The target is an archaeal hemerythrin-like domain-containing protein.

Target sequence: MVTINELMIQEHIKLLRLLSEIGEKQQTDFFITKTLLNKFREAVQRHFFQEETIIFERVIKVRGKKDLIRLIKEHKEINELIDKIEKDIDFNLSPKIDNLKIVFINHSRFETETFYPRLDKELNNKIKIRLS

Starting minibinder sequence: MTDIEILKILEEIFKEKLGDAPYSVLYKISKLWKEKDFLKLSSEERKKYYLEILSNYDVEDKDYVADSAEIYFKILFKMIN

Predicted structure:
Amino acid sequence: MVTINELMIQEHIKLLRLLSEIGEKQQTDFFITKTLLNKFREAVQRHFFQEETIIFERVIKVRGKKDLIRLIKEHKEINELIDKIEKDIDFNLSPKIDNLKIVFINHSRFETETFYPRLDKELNNKIKIRLS
Amino acid sequence: MTDIEILKILEEIFKEKLGDAPYSVLYKISKLWKEKDFLKLSSEERKKYYLEILSNYDVEDKDYVADSAEIYFKILFKMIN
């Protein structure tokens, strides 16, 4: 049985690989950097869509609102950083990829080390039965 | 056909019609569905918002995608609530 935390870890690994690619290419070519940024935006917004629309709505009754408010604020911050990086690229300014990486890494660690392990424990039997 | 099967079909339509940005569009629309004033609108009124979002993307069949989005989110939010 795969837990929600294990699924989210796999999603975060993929997202971190995209961020690493962006970091490697950011000084080489604005077209390549913007292309990779758009791939990251799509992948991370798929991840946020699944969380905010499917997972968070189902777990708000079991978890308090505090962790969900924090996670949604962090999603907003990440989206704002992506938008700023794209704007900087469009204006031929050096993008600030390191800030996005730091914010995403901290967000990812809270989800996989705190939020989802607690959720898996609280919903263990109900979720595992329905997912299998 | 079950609601889940309908949602899966509609997701394939979004992947086909929205090119590289299906989830960026779906995510933007999902934020509208969380607002009280949006939920009170008719399907025709909501469609205007979908078309506005889609106007920022190179989509050939905007009316078809907008109609698909209304069905998708009606089913999705019924299942959640």

All structures and binding effects described here were predicted by computation, not measured in experiments.

## Mutant 1

Y27Q + K31N was predicted to diminish binding sharply, so the starting design remained the parent sequence. Binder Tyr27 had lain against target Gln45, Phe48, Phe49 and Glu52, hydrogen bonding to Glu52 and Asn79. The smaller glutamine reached only Phe49 and Glu52. Neutral Asn31 lost the lysine's salt bridge to target Glu52, and the binder shifted. Either loss could have contributed.

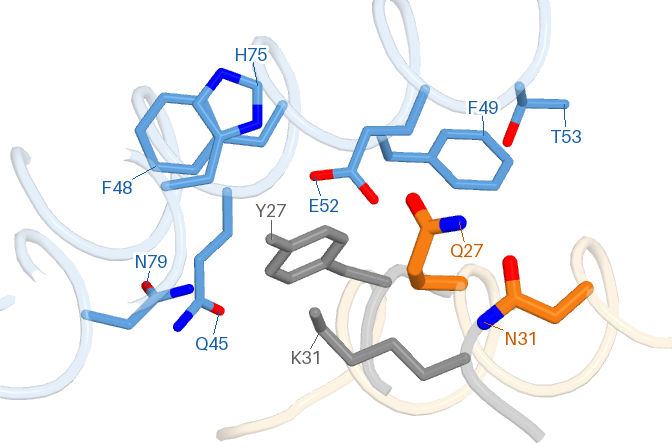
Y27Q + K31N near target Gln45, Phe48, Phe49, Glu52 and Asn79, with old side chains gray, new ones orange and target residues blue. Here and below, any dashes link polar atoms that lie close in one sampled model; the text goes by what most predictions agree on, which may be fewer bonds.

## Mutant 2

K31D + F73M ranked lower and was discarded. Binder Asp31 put a negative charge beside target Glu52, probably turning attraction into repulsion. Met73 also failed to keep the binder phenylalanine's contact with target Phe49.

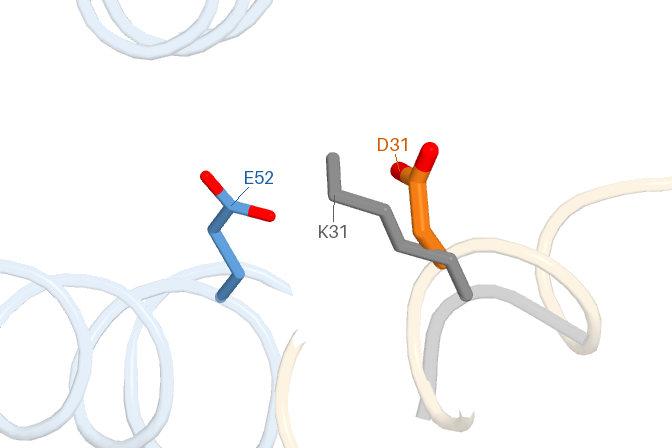
K31D beside target Glu52.

## Mutant 3

P22Y + I80Q ranked far lower and was dropped. Binder Pro22 had rested against target Glu42, and Ile80 against target Thr53 and Glu57. No reliable complex emerged, leaving the effects of the bulkier tyrosine and more polar glutamine unresolved.

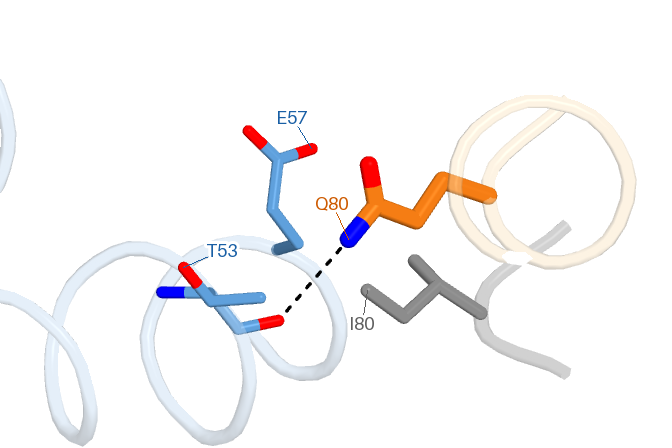
I80Q near target Thr53 and Glu57.

## Mutant 4

S24T + F77M was predicted to boost binding and became the parent sequence. Binder Thr24 preserved serine's backbone and side-chain hydrogen bonds to target Glu42, but not the bond to Gln45. Met77 gave up phenylalanine's contact with target Thr53, and binder Tyr27 lost its bond to target Asn79. These losses did not explain the improvement.

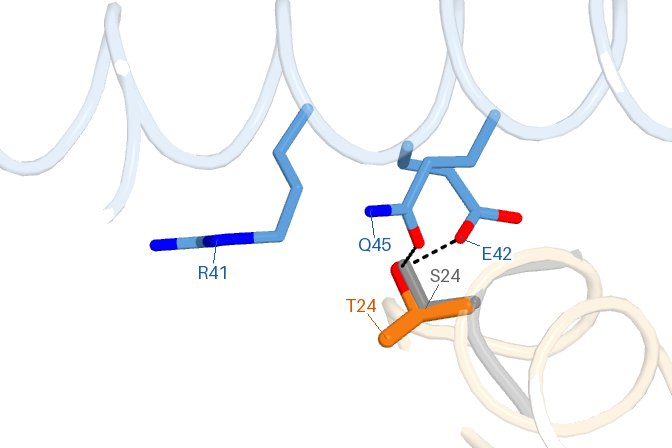
S24T with target Arg41, Glu42 and Gln45.

## Mutant 5

L10I + A21N was predicted to destabilize the complex greatly and was not kept. Binder position 10 had no lasting target contact with either side chain, and loop position 21 only grazed target Glu42 throughout. Binder Trp33 took over from Phe73 against target Phe49, but the contacts offered no clear cause.

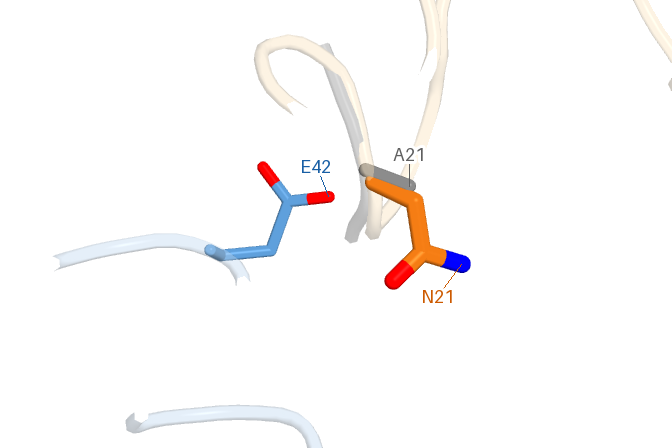
A21N beside target Glu42.

## Mutant 6

Y23W + M77Q ranked higher, and both replacements entered the parent sequence. Like tyrosine, binder Trp23 lay against target Glu42, Arg46 and Phe49 and kept a backbone hydrogen bond to Glu42, suggesting that either aromatic ring suited this surface. Position 77 stayed out of steady contact, while binder Leu76 gained contact with target Phe49. Neither replacement could be credited alone.

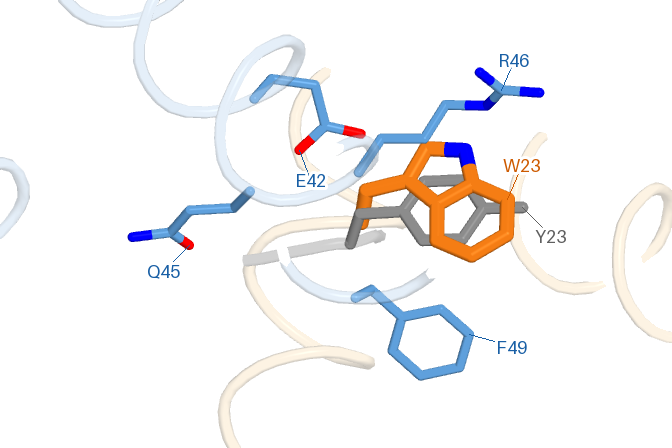
Y23W among target Glu42, Gln45, Arg46 and Phe49.

## Mutant 7

A21K + K34L was predicted to diminish binding greatly and was rejected. Binder Lys34 had donated a hydrogen bond to the backbone of target Glu52 and formed a salt bridge with Glu57. Leucine, lacking an amino group, only brushed these acidic residues. Binder Lys21 remained as marginal to target Glu42 as alanine had been.

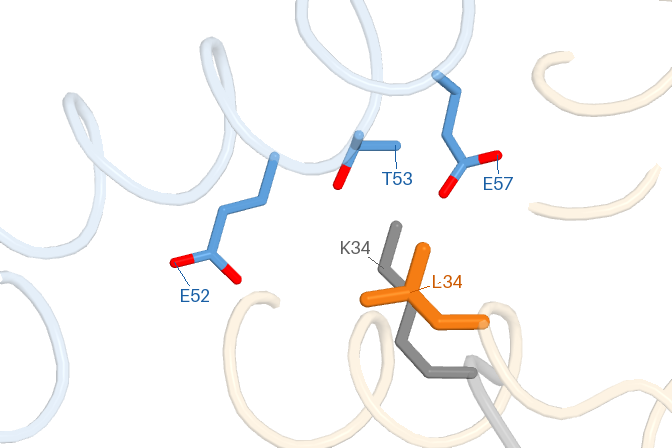
K34L near target Glu52, Thr53 and Glu57.

## Mutant 8

K34A + F73I also ranked far below the parent sequence, which was retained. Binder Ala34 was too short to reach target Glu52 or Glu57. Ile73 lost the aromatic contact with target Phe49, although binder Trp33 gained one. Together with the leucine result, this suggested that the reach and charge of Lys34 mattered, though neither mutant isolated it.

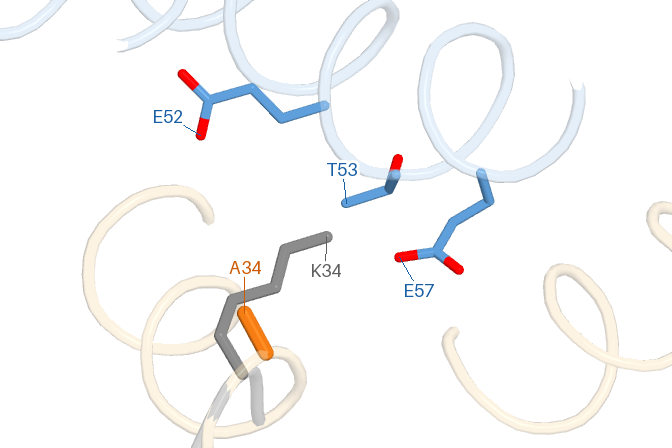
K34A near target Glu52, Thr53 and Glu57.

## Mutant 9

L26A + L76H was predicted to destabilize the complex markedly and was set aside. Binder His76 exchanged leucine's contact with target Phe49 for contact with Thr53, including a hydrogen bond to its backbone. The binder shifted, and Ala26 met target Phe49 more closely than leucine had. Binder Trp23 lost its packing against target Glu42, and Phe73 left target Phe49. The new contacts apparently did not compensate.

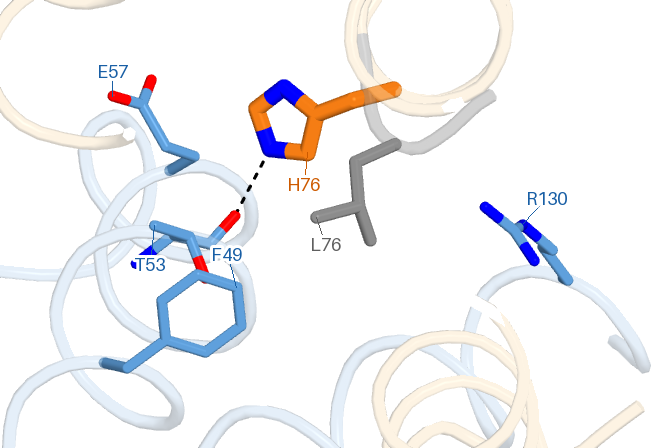
L76H with target Phe49, Thr53, Glu57 and Arg130.

## Mutant 10

A21N + W23Y + T24S ranked far lower and was discarded. No dependable binding arrangement was found to compare with the hold of binder Trp23 and Thr24 on target Glu42. Tyrosine and serine had both bonded to that residue in the starting design, so suspicion fell on Asn21, shared with mutant 5. Its role remained unproven.

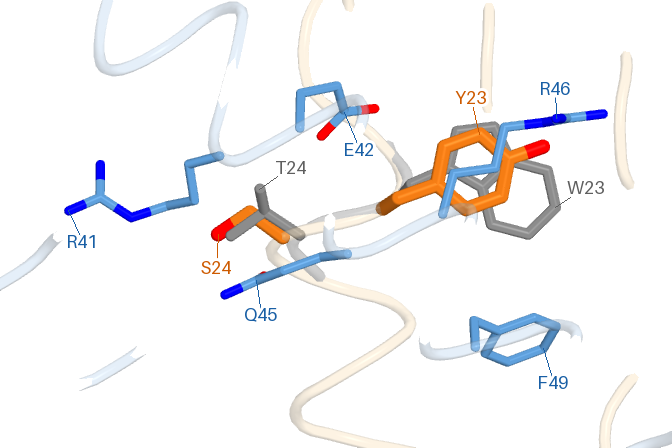
W23Y + T24S laid onto the earlier design's pose, near target Glu42, Gln45, Arg46 and Phe49.

## Mutant 11

K8R + D20E was predicted to diminish binding, leaving the parent sequence unchanged. Both replacements conserved charge. Binder position 8 stayed out of steady contact, and position 20 still only skimmed target Glu42. Binder Leu76 lost contact with target Phe49, but no direct cause was evident.

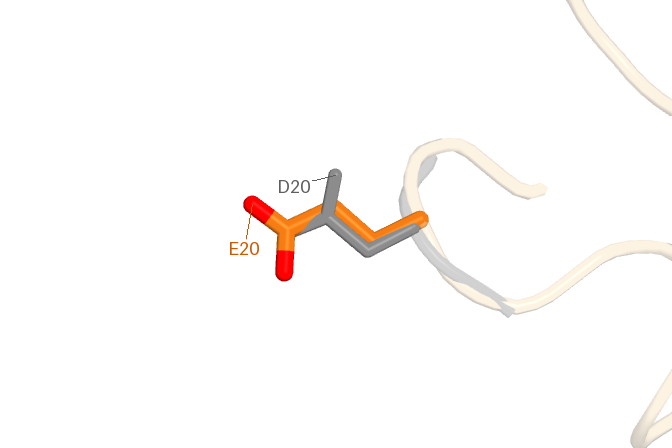
D20E, with no target residue close enough to be drawn.

## Mutant 12

L26Y + Y72R ranked far lower and was not adopted. Binder Tyr72 had leaned against target Phe49 and hydrogen bonded to Arg130, while Leu26 lay at the edge of that phenylalanine. The mutant could not be placed reliably. Arginine might have repelled target Arg130, or the larger Tyr26 might have crowded the interface.

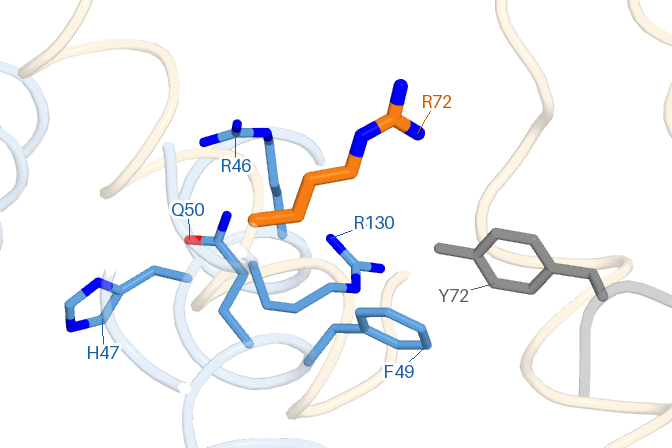
Y72R laid onto the earlier design's pose, near target Arg46, Phe49, Gln50 and Arg130.

## Mutant 13

E11K + T24I likewise ranked far lower and was dropped. Binder Glu11 had formed a salt bridge with target Arg130, and Thr24 had hydrogen bonded to target Glu42. Reversing the charge and removing the hydroxyl were both plausible causes, but the predicted complex was too uncertain to distinguish them.

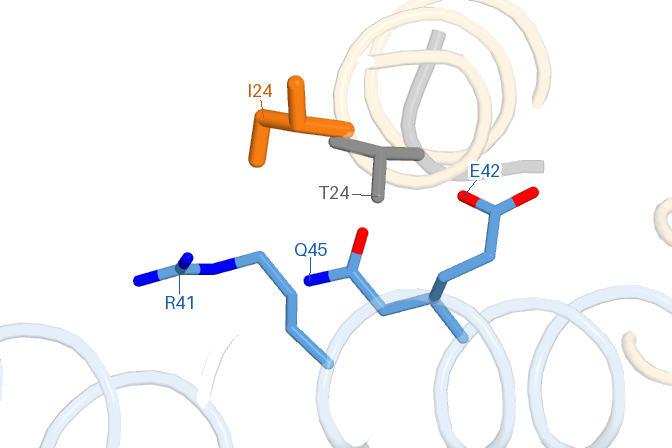
T24I laid onto the earlier design's pose, near target Arg41, Glu42 and Gln45.

## Mutant 14

I4E + I6K was predicted to stabilize the complex and was carried forward. Binder Ile4 had grazed target Ile129, whereas Glu4 lay loosely beside Lys126, perhaps benefiting from its opposite charge. Position 6 had no lasting contact before or after. Binder Trp33 settled against target Phe49 and Thr53, while binder Phe73 and Leu76 lost contact with that phenylalanine.

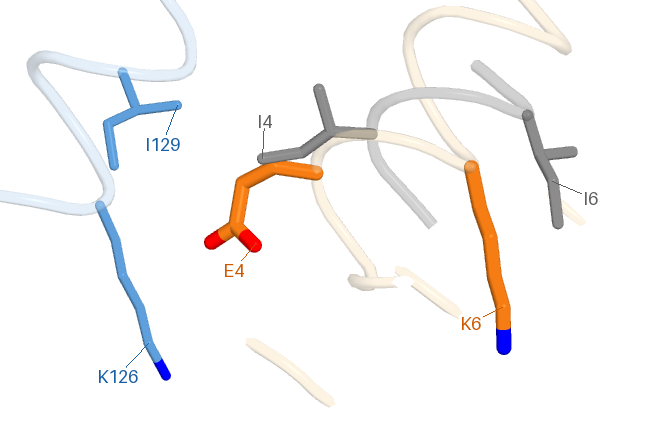
I4E + I6K with target Lys126 and Ile129.

## Mutant 15

E4D + E11D + Y72Q was predicted to diminish binding sharply and was rejected. The shorter binder Asp4 no longer reached target Lys126, although Asp11 kept the salt bridge to target Arg130. Gln72 preserved neither tyrosine's close contact with target Phe49 nor its hydrogen bond to Arg130, and the binder shifted. As in mutant 12, losing this ring and hydroxyl may have been costly.

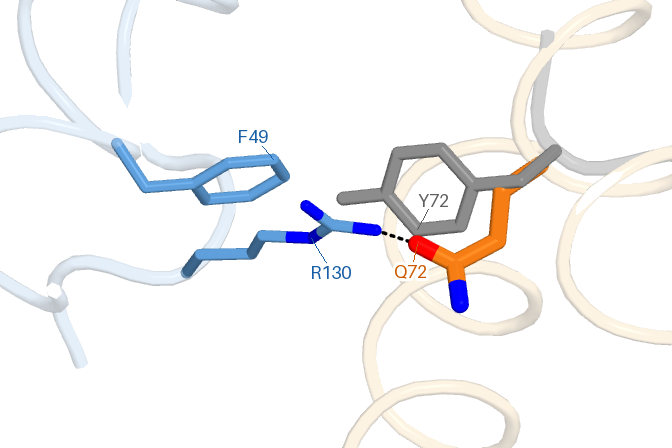
Y72Q between target Phe49 and Arg130.

## Mutant 16

W23Y + L76N + Q77M ranked higher and became the parent sequence. Binder Tyr23 kept tryptophan's contacts, and position 77 still had no steady partner. Leu76 had only brushed target Thr53 and Ile54, but Asn76 hydrogen bonded to the Thr53 backbone and to Arg130. Its amide was a plausible, though unisolated, source of the gain. His76 had also bonded to Thr53 in a much poorer mutant, so reaching Arg130 may have mattered.

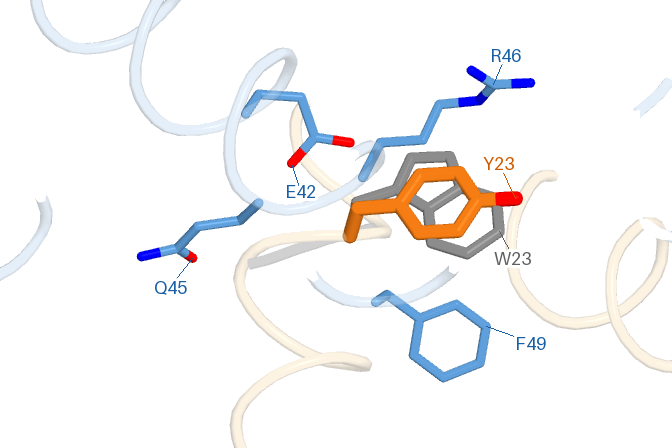
W23Y among target Glu42, Gln45, Arg46 and Phe49.

## Mutant 17

P22K + T24E ranked far lower and was not kept. Binder Pro22 and Thr24 had both engaged target Glu42, and the mutant yielded no trustworthy complex. Glutamate might have repelled that acidic residue, while losing proline could have altered the start of the binder's second helix.

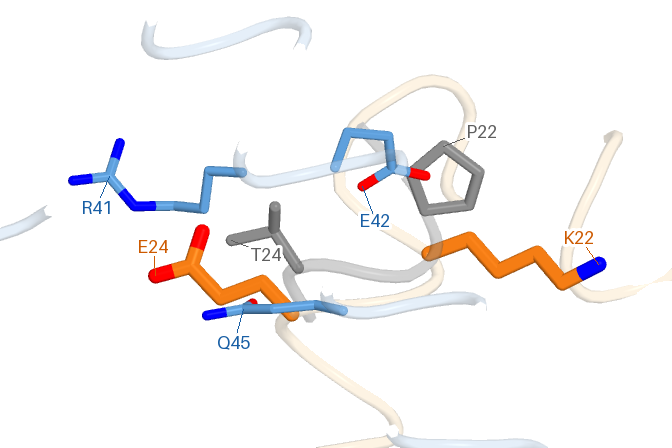
P22K + T24E laid onto the earlier design's pose, near target Arg41, Glu42 and Gln45.

## What the predictions favored

Mutant 16 was the best design overall, ranking far above the start with a confidently predicted interface. It carried I4E + I6K + S24T + L76N + F77M.

Final sequence: MTDEEKLKILEEIFKEKLGDAPYTVLYKISKLWKEKDFLKLSSEERKKYYLEILSNYDVEDKDYVADSAEIYFKINMKMIN

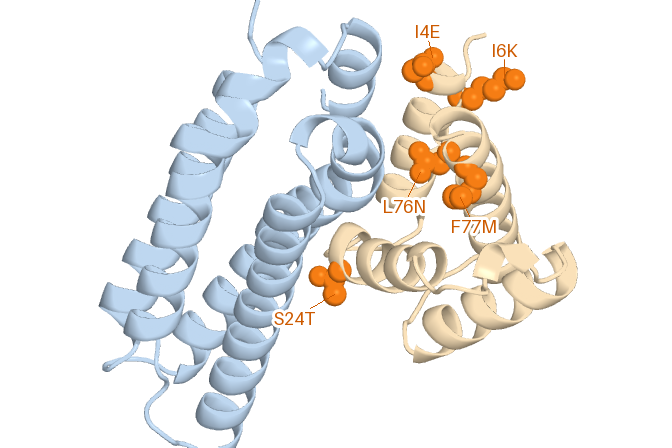
The whole final complex, with the target pale blue, the binder pale orange and side chains differing from the start as orange spheres.

The predictions favored surrounding target Phe49 with aromatic side chains, supplied by binder Tyr23, Tyr27, Trp33 and Tyr72, with tryptophan also accepted at position 23. At target Glu42, they favored binder Pro22 and a small hydroxyl-bearing residue at position 24. Near target Glu52 and Thr53, they favored long, positive lysines at binder positions 31 and 34. Around target Lys126 and Arg130, they favored acidic residues at binder positions 4 and 11, with hydrogen bonds from Tyr72 and Asn76 to the arginine.

Lower-ranking mutants placed like charges near target Glu42, Glu52 or Arg130, removed the rings of binder Tyr27 or Tyr72, or replaced binder Ala21, Lys34 or Phe73. The predictions argued for avoiding these changes, although every mutant combined replacements and each individual preference remained an inference.